Reading a nanobody's grip on a helix-turn-helix regulator

Which part of the target does this binder cover? The target is a helix-turn-helix transcriptional regulator from Prevotellaceae, and the surface in question is built mostly from helices. One helix offers Asp5, Glu8, Leu9, Thr12 and Thr16; others offer Arg40 and Leu41, then Ser46, Leu47, Arg50 and Leu51. Loops add Met1, Ile17, Gly42, Phe43 and Thr44. Greasy patches therefore sit beside charged and polar spots. The binder is a nanobody, which meets this surface with its three variable loops, CDR1, CDR2 and CDR3. Every structure and every outcome described here is computed; none has been measured in a laboratory.

Target sequence: MSDEDWKELADTVEKTIPNFIPRLKNKLNDKDYQICLLIRLGFTTSLIARLLGLSDAAISKSRKTMLKKLCGKIGKPKDFDKYVLQIQ

Starting nanobody sequence: QVQLVESGGGLVQPGGRLRLSCAASGFTEKILQMQWYRQSPGTERELVAAIVSISTTTDYGDSVKGRFTISRDNAKTTVYLEMNSLKPEDTATYYCSAKVGIKQYWGRGTQVTVSS

Folding the sequences together gives this model.
Amino acid sequence: MSDEDWKELADTVEKTIPNFIPRLKNKLNDKDYQICLLIRLGFTTSLIARLLGLSDAAISKSRKTMLKKLCGKIGKPKDFDKYVLQIQ
Amino acid sequence: QVQLVESGGGLVQPGGRLRLSCAASGFTEKILQMQWYRQSPGTERELVAAIVSISTTTDYGDSVKGRFTISRDNAKTTVYLEMNSLKPEDTATYYCSAKVGIKQYWGRGTQVTVSS
Repeated sequence: MSDEDWKELADTVEKTIPNFIPRLKNKLNDKDYQICLLIRLGFTTSLIARLLGLSDAAISKSRKTMLKKLCGKIGKPKDFDKYVLQIQ
Repeated sequence: QVQLVESGGGLVQPGGRLRLSCAASGFTEKILQMQWYRQSPGTERELVAAIVSISTTTDYGDSVKGRFTISRDNAKTTVYLEMNSLKPEDTATYYCSAKVGIKQYWGRGTQVTVSS
């Protein structure tokens, strides 16, 4: 995906869900924020991995790490997805 | 107004094949994904197949891998589901879906019945 494609996706999500910026964008590197954008847009883990050129294991590890960093919890990758999907 | 219209459903014998079509129209925003879901009475809708608009990347539910293929036309307005080696457990209403931003749109569904 091009830089322009990512900007369009980010603008769409950030306009619709303003809390994405203070809760995620301001706290995460670009790769991890891209994972969050795709989670919020309803992409499956396997599609996210393929789109980013990463392994499923790498995506799962990033989601667990973000859960601990942002929510203070040790849990499963899907627990982080749930947190992202509930941001308003 | 946005529309997703499914066609191609019907009655088929086990081991048979069908091709479903979904025509999308009236969308003024970019469609990010097109999807096929299915639902049997008393169950939740389950993802059957997905195709990402910008990269042609696909994904499939485990129960249909190797038997079903999702594809789209060159204009990217029609999405297909090729269903081969059909089984009675594939009997369901099949729904086309489109993701636009964070919103999801649904067609009315087409019935597929696999029976002797």

Residues are numbered sequentially along each chain shown, not by an antibody scheme. The starting design is the first current lead, and each mutant is compared with the current lead of its moment.

1. In CDR3, the binder's Ile102 lies against the target's Thr16 and Ile17, while its neighbour Gly101 only grazes Thr12 and Leu41. In CDR2, the binder's Thr58 gives a backbone hydrogen bond to the target's Arg50. What follows from a mutant with the replacements Thr58Ser, Gly101Asn and Ile102Tyr? Prediction: the modelled interface deteriorates greatly, and the current lead stays. No trustworthy placement of the mutant emerges, so there are no new contacts to read. Tyr is larger and more polar than Ile, which may suit this spot poorly, but the three replacements cannot be separated.

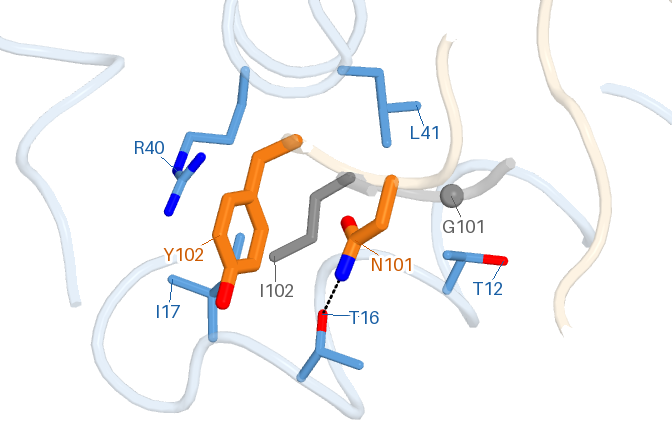
Close-up of the replacements Gly101Asn and Ile102Tyr, with old side chains gray, new ones orange, and the target's Thr12, Thr16, Ile17, Arg40 and Leu41 blue. In every panel, a dashed line is a polar contact in that particular model; the description keeps to bonds found in a majority of the models.

2. Suppose Ile102 becomes smaller instead. This mutant combines Ile102Thr with Ala50Tyr in CDR2, where the binder's small Ala50 just brushes the target's Leu47. Does the pair help? Prediction: the mutant is far inferior by the score, and the current lead is kept. Again the model settles on no reliable pose. Thr offers less nonpolar surface than Ile, and Tyr is far bulkier than Ala; either change could be responsible.

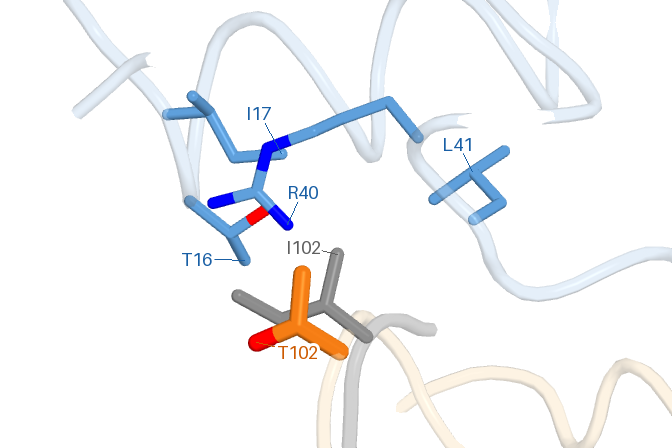
Close-up of the replacement Ile102Thr, with the target's Thr16, Ile17, Arg40 and Leu41.

3. The binder's Ile54, in CDR2, rests on the target's Met1, and the acidic Asp5 and Glu8 are not far off. What does a positive charge do here, in the single replacement Ile54Lys? Prediction: affinity stays about where it was, so the current lead does not change. Lys54 comes only loosely near the target's Asp5 and Glu8, and the binder's Val52 loses its contact with the target's Phe43. A likely reading is that the attraction between opposite charges roughly offsets the lost nonpolar contact.

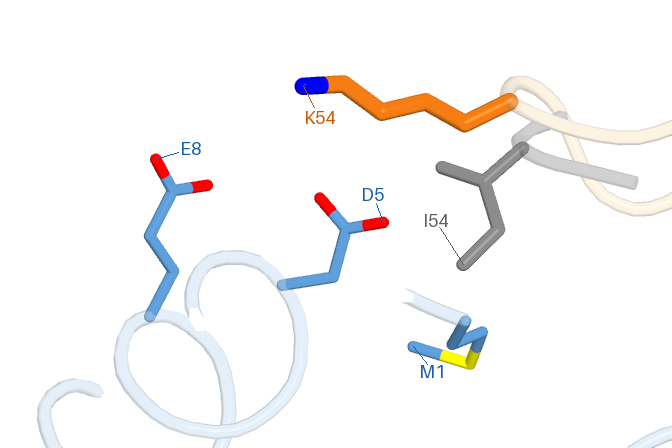
Close-up of the replacement Ile54Lys, with the target's Met1, Asp5 and Glu8.

4. The binder's Asp59, in CDR2, hydrogen-bonds to the target's Ser46 and lies against Leu47. Asn has nearly the same size but no charge. Is Asp59Asn a harmless replacement? Prediction: it is expected to be a weaker binder, and the current lead holds. Asn59 stays near the target's Thr44, Ser46, Leu47 and Arg50, but only in loose contact, and the hydrogen bond to Ser46 is gone. The lost negative charge, close to the positive Arg50, probably matters too.

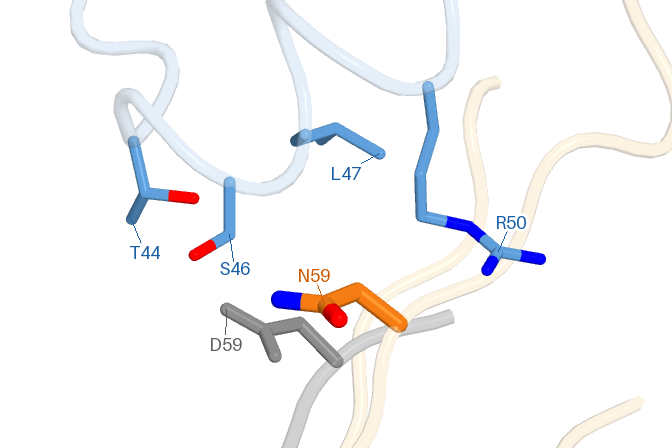
Close-up of the replacement Asp59Asn, with the target's Thr44, Ser46, Leu47 and Arg50.

5. Can nonpolar surface be moved from one position to others? The binder's Thr57 touches the target's Arg50, Gly101 skims Thr12 and Leu41, and Ile102 covers Thr16 and Ile17. The mutant carries Thr57Ile, Gly101Leu and Ile102Thr. Prediction: the replacements are predicted to destabilize the complex, and the current lead survives. Ile57 reaches the target's Arg50 and Leu51, and Leu101 reaches Thr16, but Thr102 has no lasting partner. The loss of nonpolar contact at 102 may outweigh the gains, although the mutant does not isolate it.

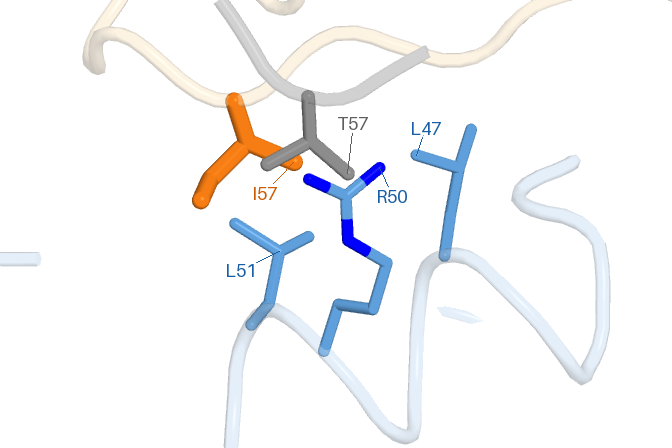
Close-up of the replacement Thr57Ile, with the target's Leu47, Arg50 and Leu51.

6. If Asp59 keeps its charge but grows longer, does the contact survive? Here Asp59Glu, at the residue that bonds to the target's Ser46 and touches Leu47, is joined by Thr58Asn, at the residue whose backbone bonds to Arg50. Prediction: affinity decreases, and the current lead remains. Glu59 hydrogen-bonds to the target's Thr44 rather than Ser46, while still touching Leu47; Asn58 has no steady contact. The longer acid seems to shift the bonding, but the share of each replacement is unknown.

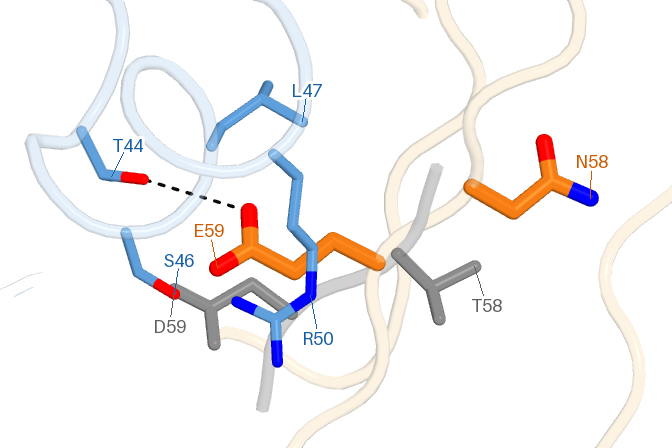
Close-up of the replacements Thr58Asn and Asp59Glu, with the target's Thr44, Ser46, Leu47 and Arg50.

7. Gly101 has no side chain and hardly meets the target's Thr12 and Leu41. Would a large aromatic ring, through Gly101Phe alone, use that space better? Prediction: the score hardly moves, and the current lead is retained. Phe101 does touch the target's Thr12, Val13, Thr16 and Leu41. Why so much added contact brings no predicted gain is something the contacts do not explain.

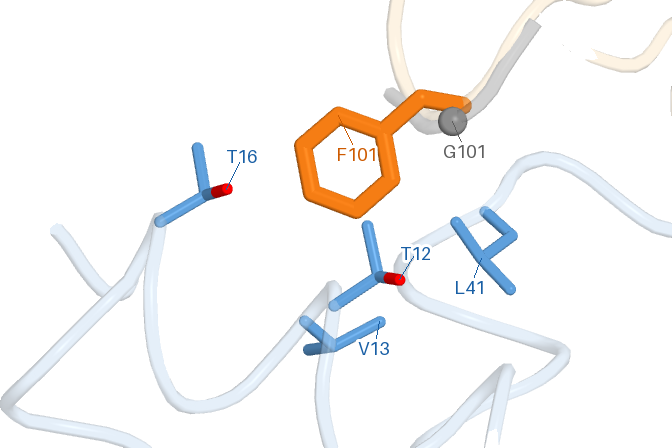
Close-up of the replacement Gly101Phe, with the target's Thr12, Val13, Thr16 and Leu41.

8. Three binder residues now change together: Gln33Leu, where Gln33 touches the target's Phe43; Ile54Phe, where Ile54 touches Met1; and Thr57Val, where Thr57 touches Arg50. What does a more nonpolar set do? Prediction: the modelled interface improves, and this mutant becomes the current lead. Leu33 contacts the target's Phe43 and Leu47, Phe54 spans Met1, Leu9 and Phe43, and Val57 meets Arg50 and Leu51. Greater nonpolar contact is a plausible shared reason, with no way to rank the three.

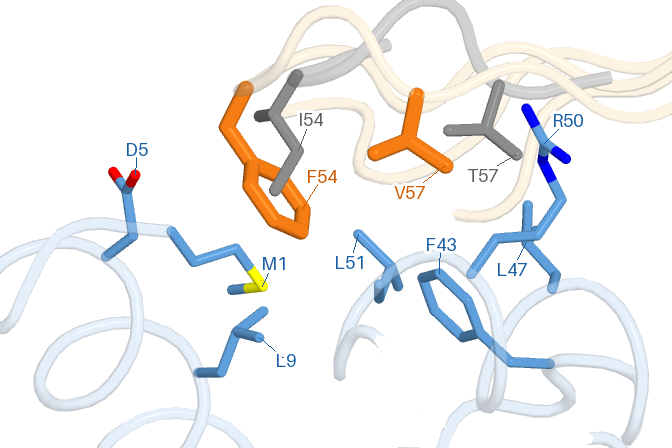
Close-up of the replacements Ile54Phe and Thr57Val, with the target's Met1, Asp5, Leu9, Phe43, Leu47, Arg50 and Leu51.

9. In this lead, the binder's Phe54 touches the target's Met1, Leu9 and Phe43, while Ile102 lies loosely near Thr16, Ile17, Arg40 and Leu41. What if Phe54Met is paired with Ile102Glu, which places an acid near Arg40? Prediction: the mutant is inferior by the score, and the current lead stands. Glu102 does form a salt bridge with the target's Arg40 and touches Ile17; Met54 meets Met1, Asp5 and Leu9 but no longer Phe43. The new charge pair apparently does not make up for the lost nonpolar and aromatic surface.

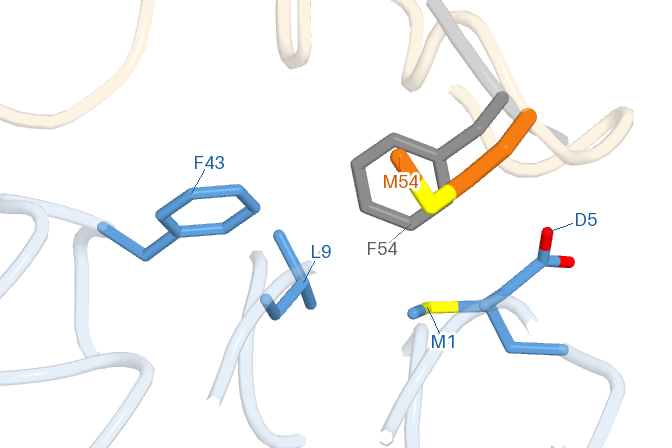
Close-up of the replacement Phe54Met, with the target's Met1, Asp5, Leu9 and Phe43.

10. The binder's Thr56, in CDR2, has no steady contact with the target. Does Thr56Gly, which removes its side chain, register at all? Prediction: there is no real change, and the current lead is not replaced. Gly56 makes no steady contact either, which fits a side chain that takes no direct part in the interface.

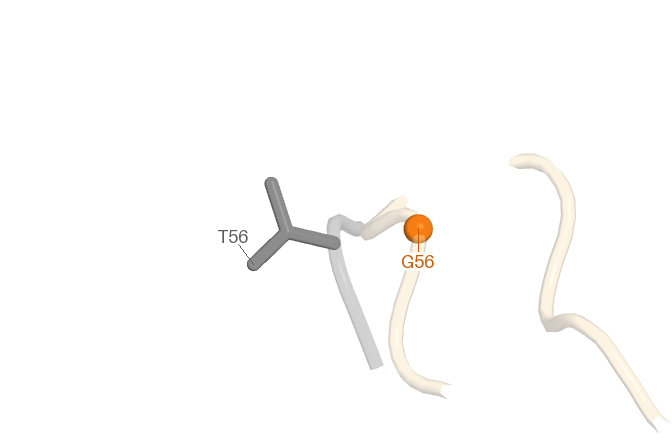
Close-up of the replacement Thr56Gly, with no target residue close enough to be drawn.

11. Can the nonpolar center take more aromatic bulk? The binder's Leu32 touches the target's Leu9 and Leu41, Leu33 touches Phe43 and Leu47, and Val52 touches Leu47 and Leu51. The mutant has Leu32Tyr, Leu33Phe and Val52Phe. Prediction: the complex is strongly destabilized, and the current lead is unchanged. Tyr32 touches Leu9 and gains contact and a hydrogen bond with Thr12, Phe33 keeps its partners, and Phe52 adds Phe43. Yet the binder's Val57 loses Arg50. Three larger rings may crowd this region, though no single one can be blamed.

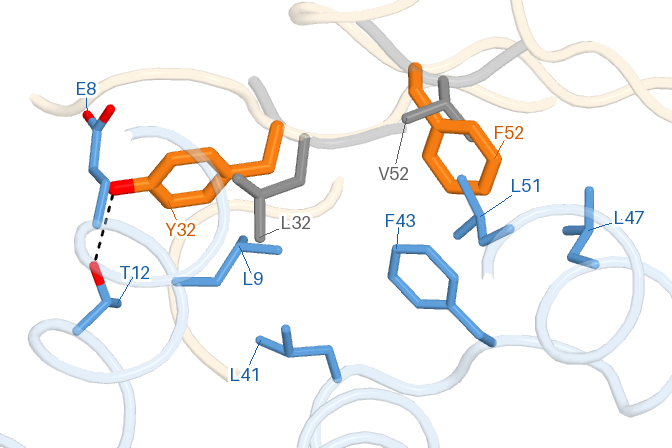
Close-up of the replacements Leu32Tyr and Val52Phe, with the target's Glu8, Leu9, Thr12, Leu41, Phe43, Leu47 and Leu51.

12. Gly101 still only skims the target's Thr12 and Leu41. What does a long, charged side chain do there, in Gly101Arg? Prediction: this is expected to be a weaker binder, so the current lead carries on. Arg101 rests on the target's Thr12, and the binder's Ile102 gains firmer contact with Thr16. A positive charge beside largely uncharged neighbours is a possible reason for the loss.

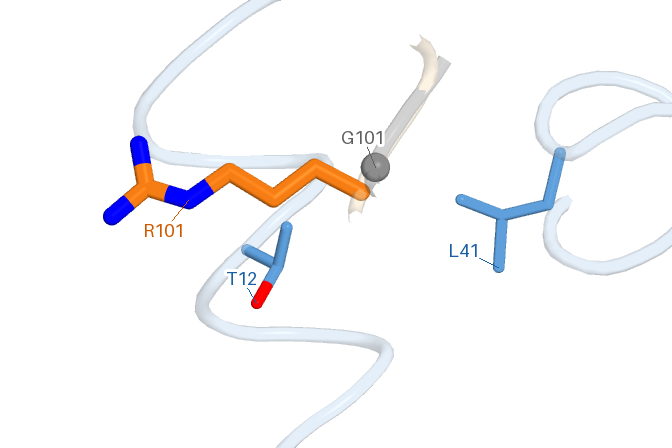
Close-up of the replacement Gly101Arg, with the target's Thr12 and Leu41.

13. The binder's Lys99, in CDR3, lies against the target's Leu41. Lys99Arg keeps the positive charge but changes the shape of the side chain. Does that matter? Prediction: affinity increases, and the mutant becomes the current lead. Arg99 contacts the target's Gly42 instead of Leu41, while the binder's Val57 loses contact with Arg50. These contacts alone do not account for the gain.

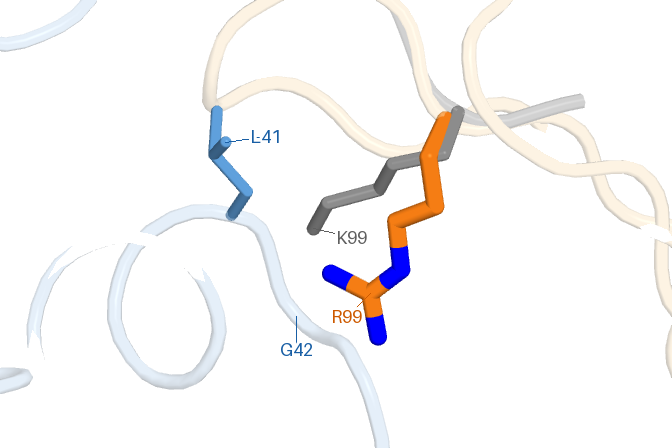
Close-up of the replacement Lys99Arg, with the target's Leu41 and Gly42.

14. How much do the two CDR1 leucines contribute? Leu32 touches the target's Leu9 and Leu41, Leu33 touches Phe43 and Leu47, and Thr58 sits loosely by Leu47 and Arg50. The mutant carries Leu32Ser, Leu33Gln and Thr58Ala. Prediction: the result is practically level, and the current lead is kept. Ser32 touches the target's Phe43; Gln33 touches Phe43 too and hydrogen-bonds to the backbone of Gly42; Ala58 gives a backbone hydrogen bond to Arg50, which Val57 also contacts again. New polar contacts may balance the lost nonpolar ones.

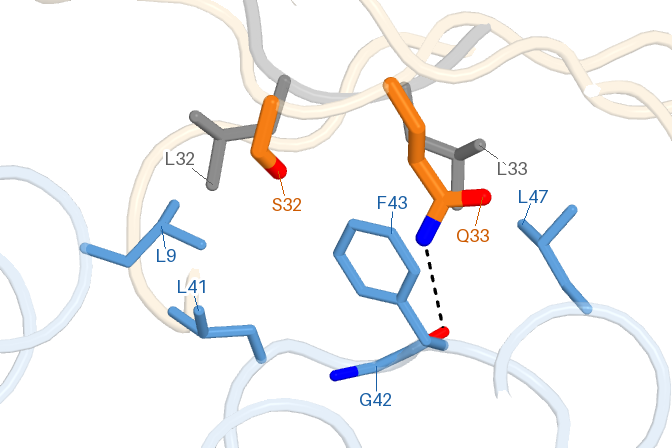
Close-up of the replacements Leu32Ser and Leu33Gln, with the target's Leu9, Leu41, Gly42, Phe43 and Leu47.

15. Neither Ser53 nor Thr56, both in the binder's CDR2, has a steady contact with the target. Can Ser53Thr and Thr56Gly together make any difference? Prediction: yes, the mutant is superior by the score and becomes the current lead. Thr53 and Gly56 remain without steady contacts, so the interface offers no explanation. An effect on the loop itself is possible but not shown.

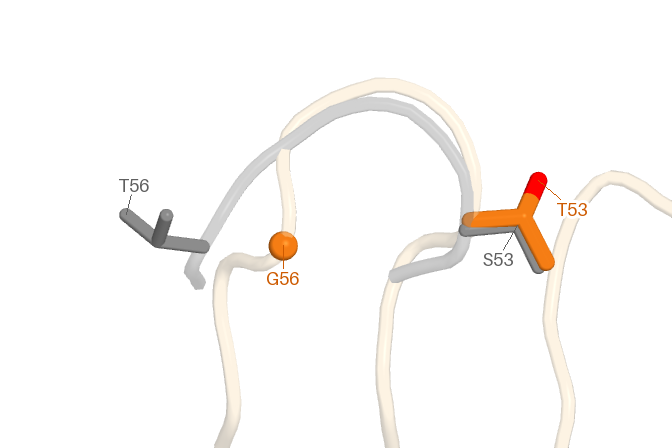
Close-up of the replacements Ser53Thr and Thr56Gly, with no target residue close enough to be drawn.

16. Ile102 again lies against the target's Thr16 and Ile17. What does Ile102His, a polar ring on its own, do at this place? Prediction: the modelled interface deteriorates greatly, and the current lead stays. His102 still touches Thr16 and Ile17, adds Arg40, and hydrogen-bonds to Thr16. More contacts do not mean a better score here; the likely cost is putting a polar group where a nonpolar one sat.

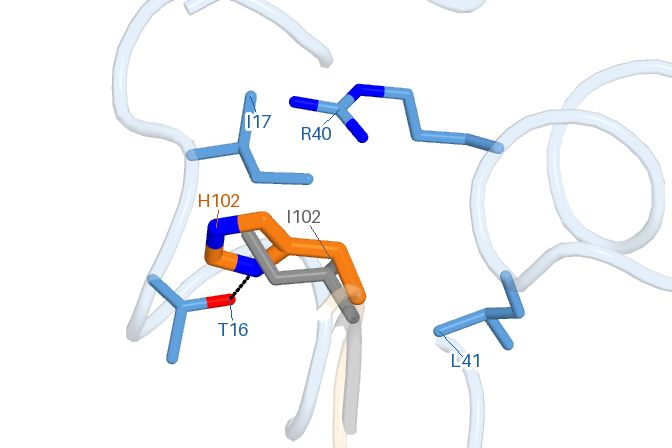
Close-up of the replacement Ile102His, with the target's Thr16, Ile17, Arg40 and Leu41.

17. Last, bulk is redistributed. The binder's Phe54 touches the target's Met1, Val57 touches Arg50 and Leu51, and Gly101 skims Thr12 and Leu41. What happens with Phe54Trp, Val57Ala and Gly101Leu? Prediction: the mutant is expected to be a much weaker binder, and the current lead is final. Trp54 touches Met1, Phe43 and Leu51, and Leu101 meets Thr12 and Leu41, but Ala57 is left with only loose contacts. The binder's Leu32 loses Leu9, Leu33 loses Leu47, and Asp59 trades its contact with Arg50 for a hydrogen bond to Thr44. The altered bulk may disturb its neighbours, with no single culprit identified.

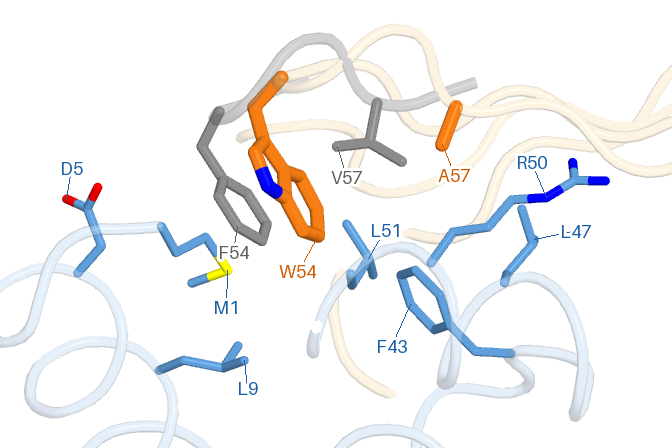
Close-up of the replacements Phe54Trp and Val57Ala, with the target's Met1, Asp5, Leu9, Phe43, Leu47, Arg50 and Leu51.

The overall best is thus the mutant from the fifteenth question. It differs from the start by Gln33Leu, Ser53Thr, Ile54Phe, Thr56Gly, Thr57Val and Lys99Arg, and its predicted affinity is far better than that of the start.

Final nanobody sequence: QVQLVESGGGLVQPGGRLRLSCAASGFTEKILLMQWYRQSPGTERELVAAIVTFSGVTDYGDSVKGRFTISRDNAKTTVYLEMNSLKPEDTATYYCSARVGIKQYWGRGTQVTVSS

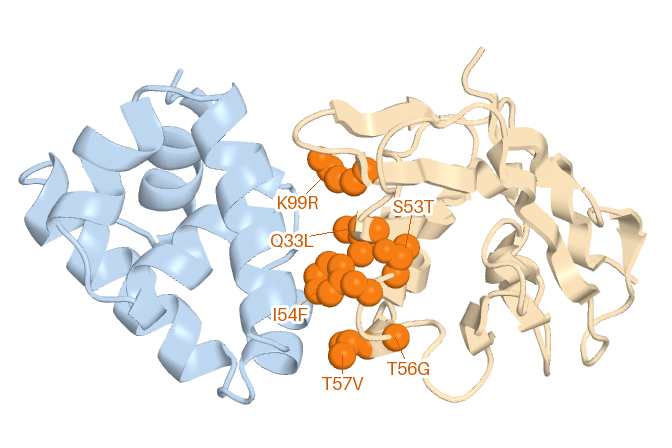
The whole final complex, target pale blue and binder pale orange, with the side chains that differ from the start as orange spheres.

What, then, does this target want from a binder? The predictions favor a nonpolar side chain at 102, against the target's Thr16 and Ile17: Ile stays, His alone fares far worse, and Tyr, Thr and Glu appear only in losing combinations. They favor Asp at 59, near Ser46 and Arg50, since Asn alone is worse and Glu loses in company. Phe54 and Val57 belong to an improving set, facing Met1 and the Arg50 and Leu51 area, but their separate shares are unknown. Leu33 came with them, yet polar residues at 32 and 33 later score about level, so that need is less firm. Val52 suits the Phe43, Leu47 and Leu51 patch, with Phe tested only in a losing trio. Arg is preferred to Lys at 99. Lys30, never varied, keeps a salt bridge with Glu8. At 101, Gly is a safe choice: Phe brings no gain and Arg is worse. Above all, the predictions advise against judging a replacement by its number of contacts, or adding bulk or polar groups merely because a partner is near.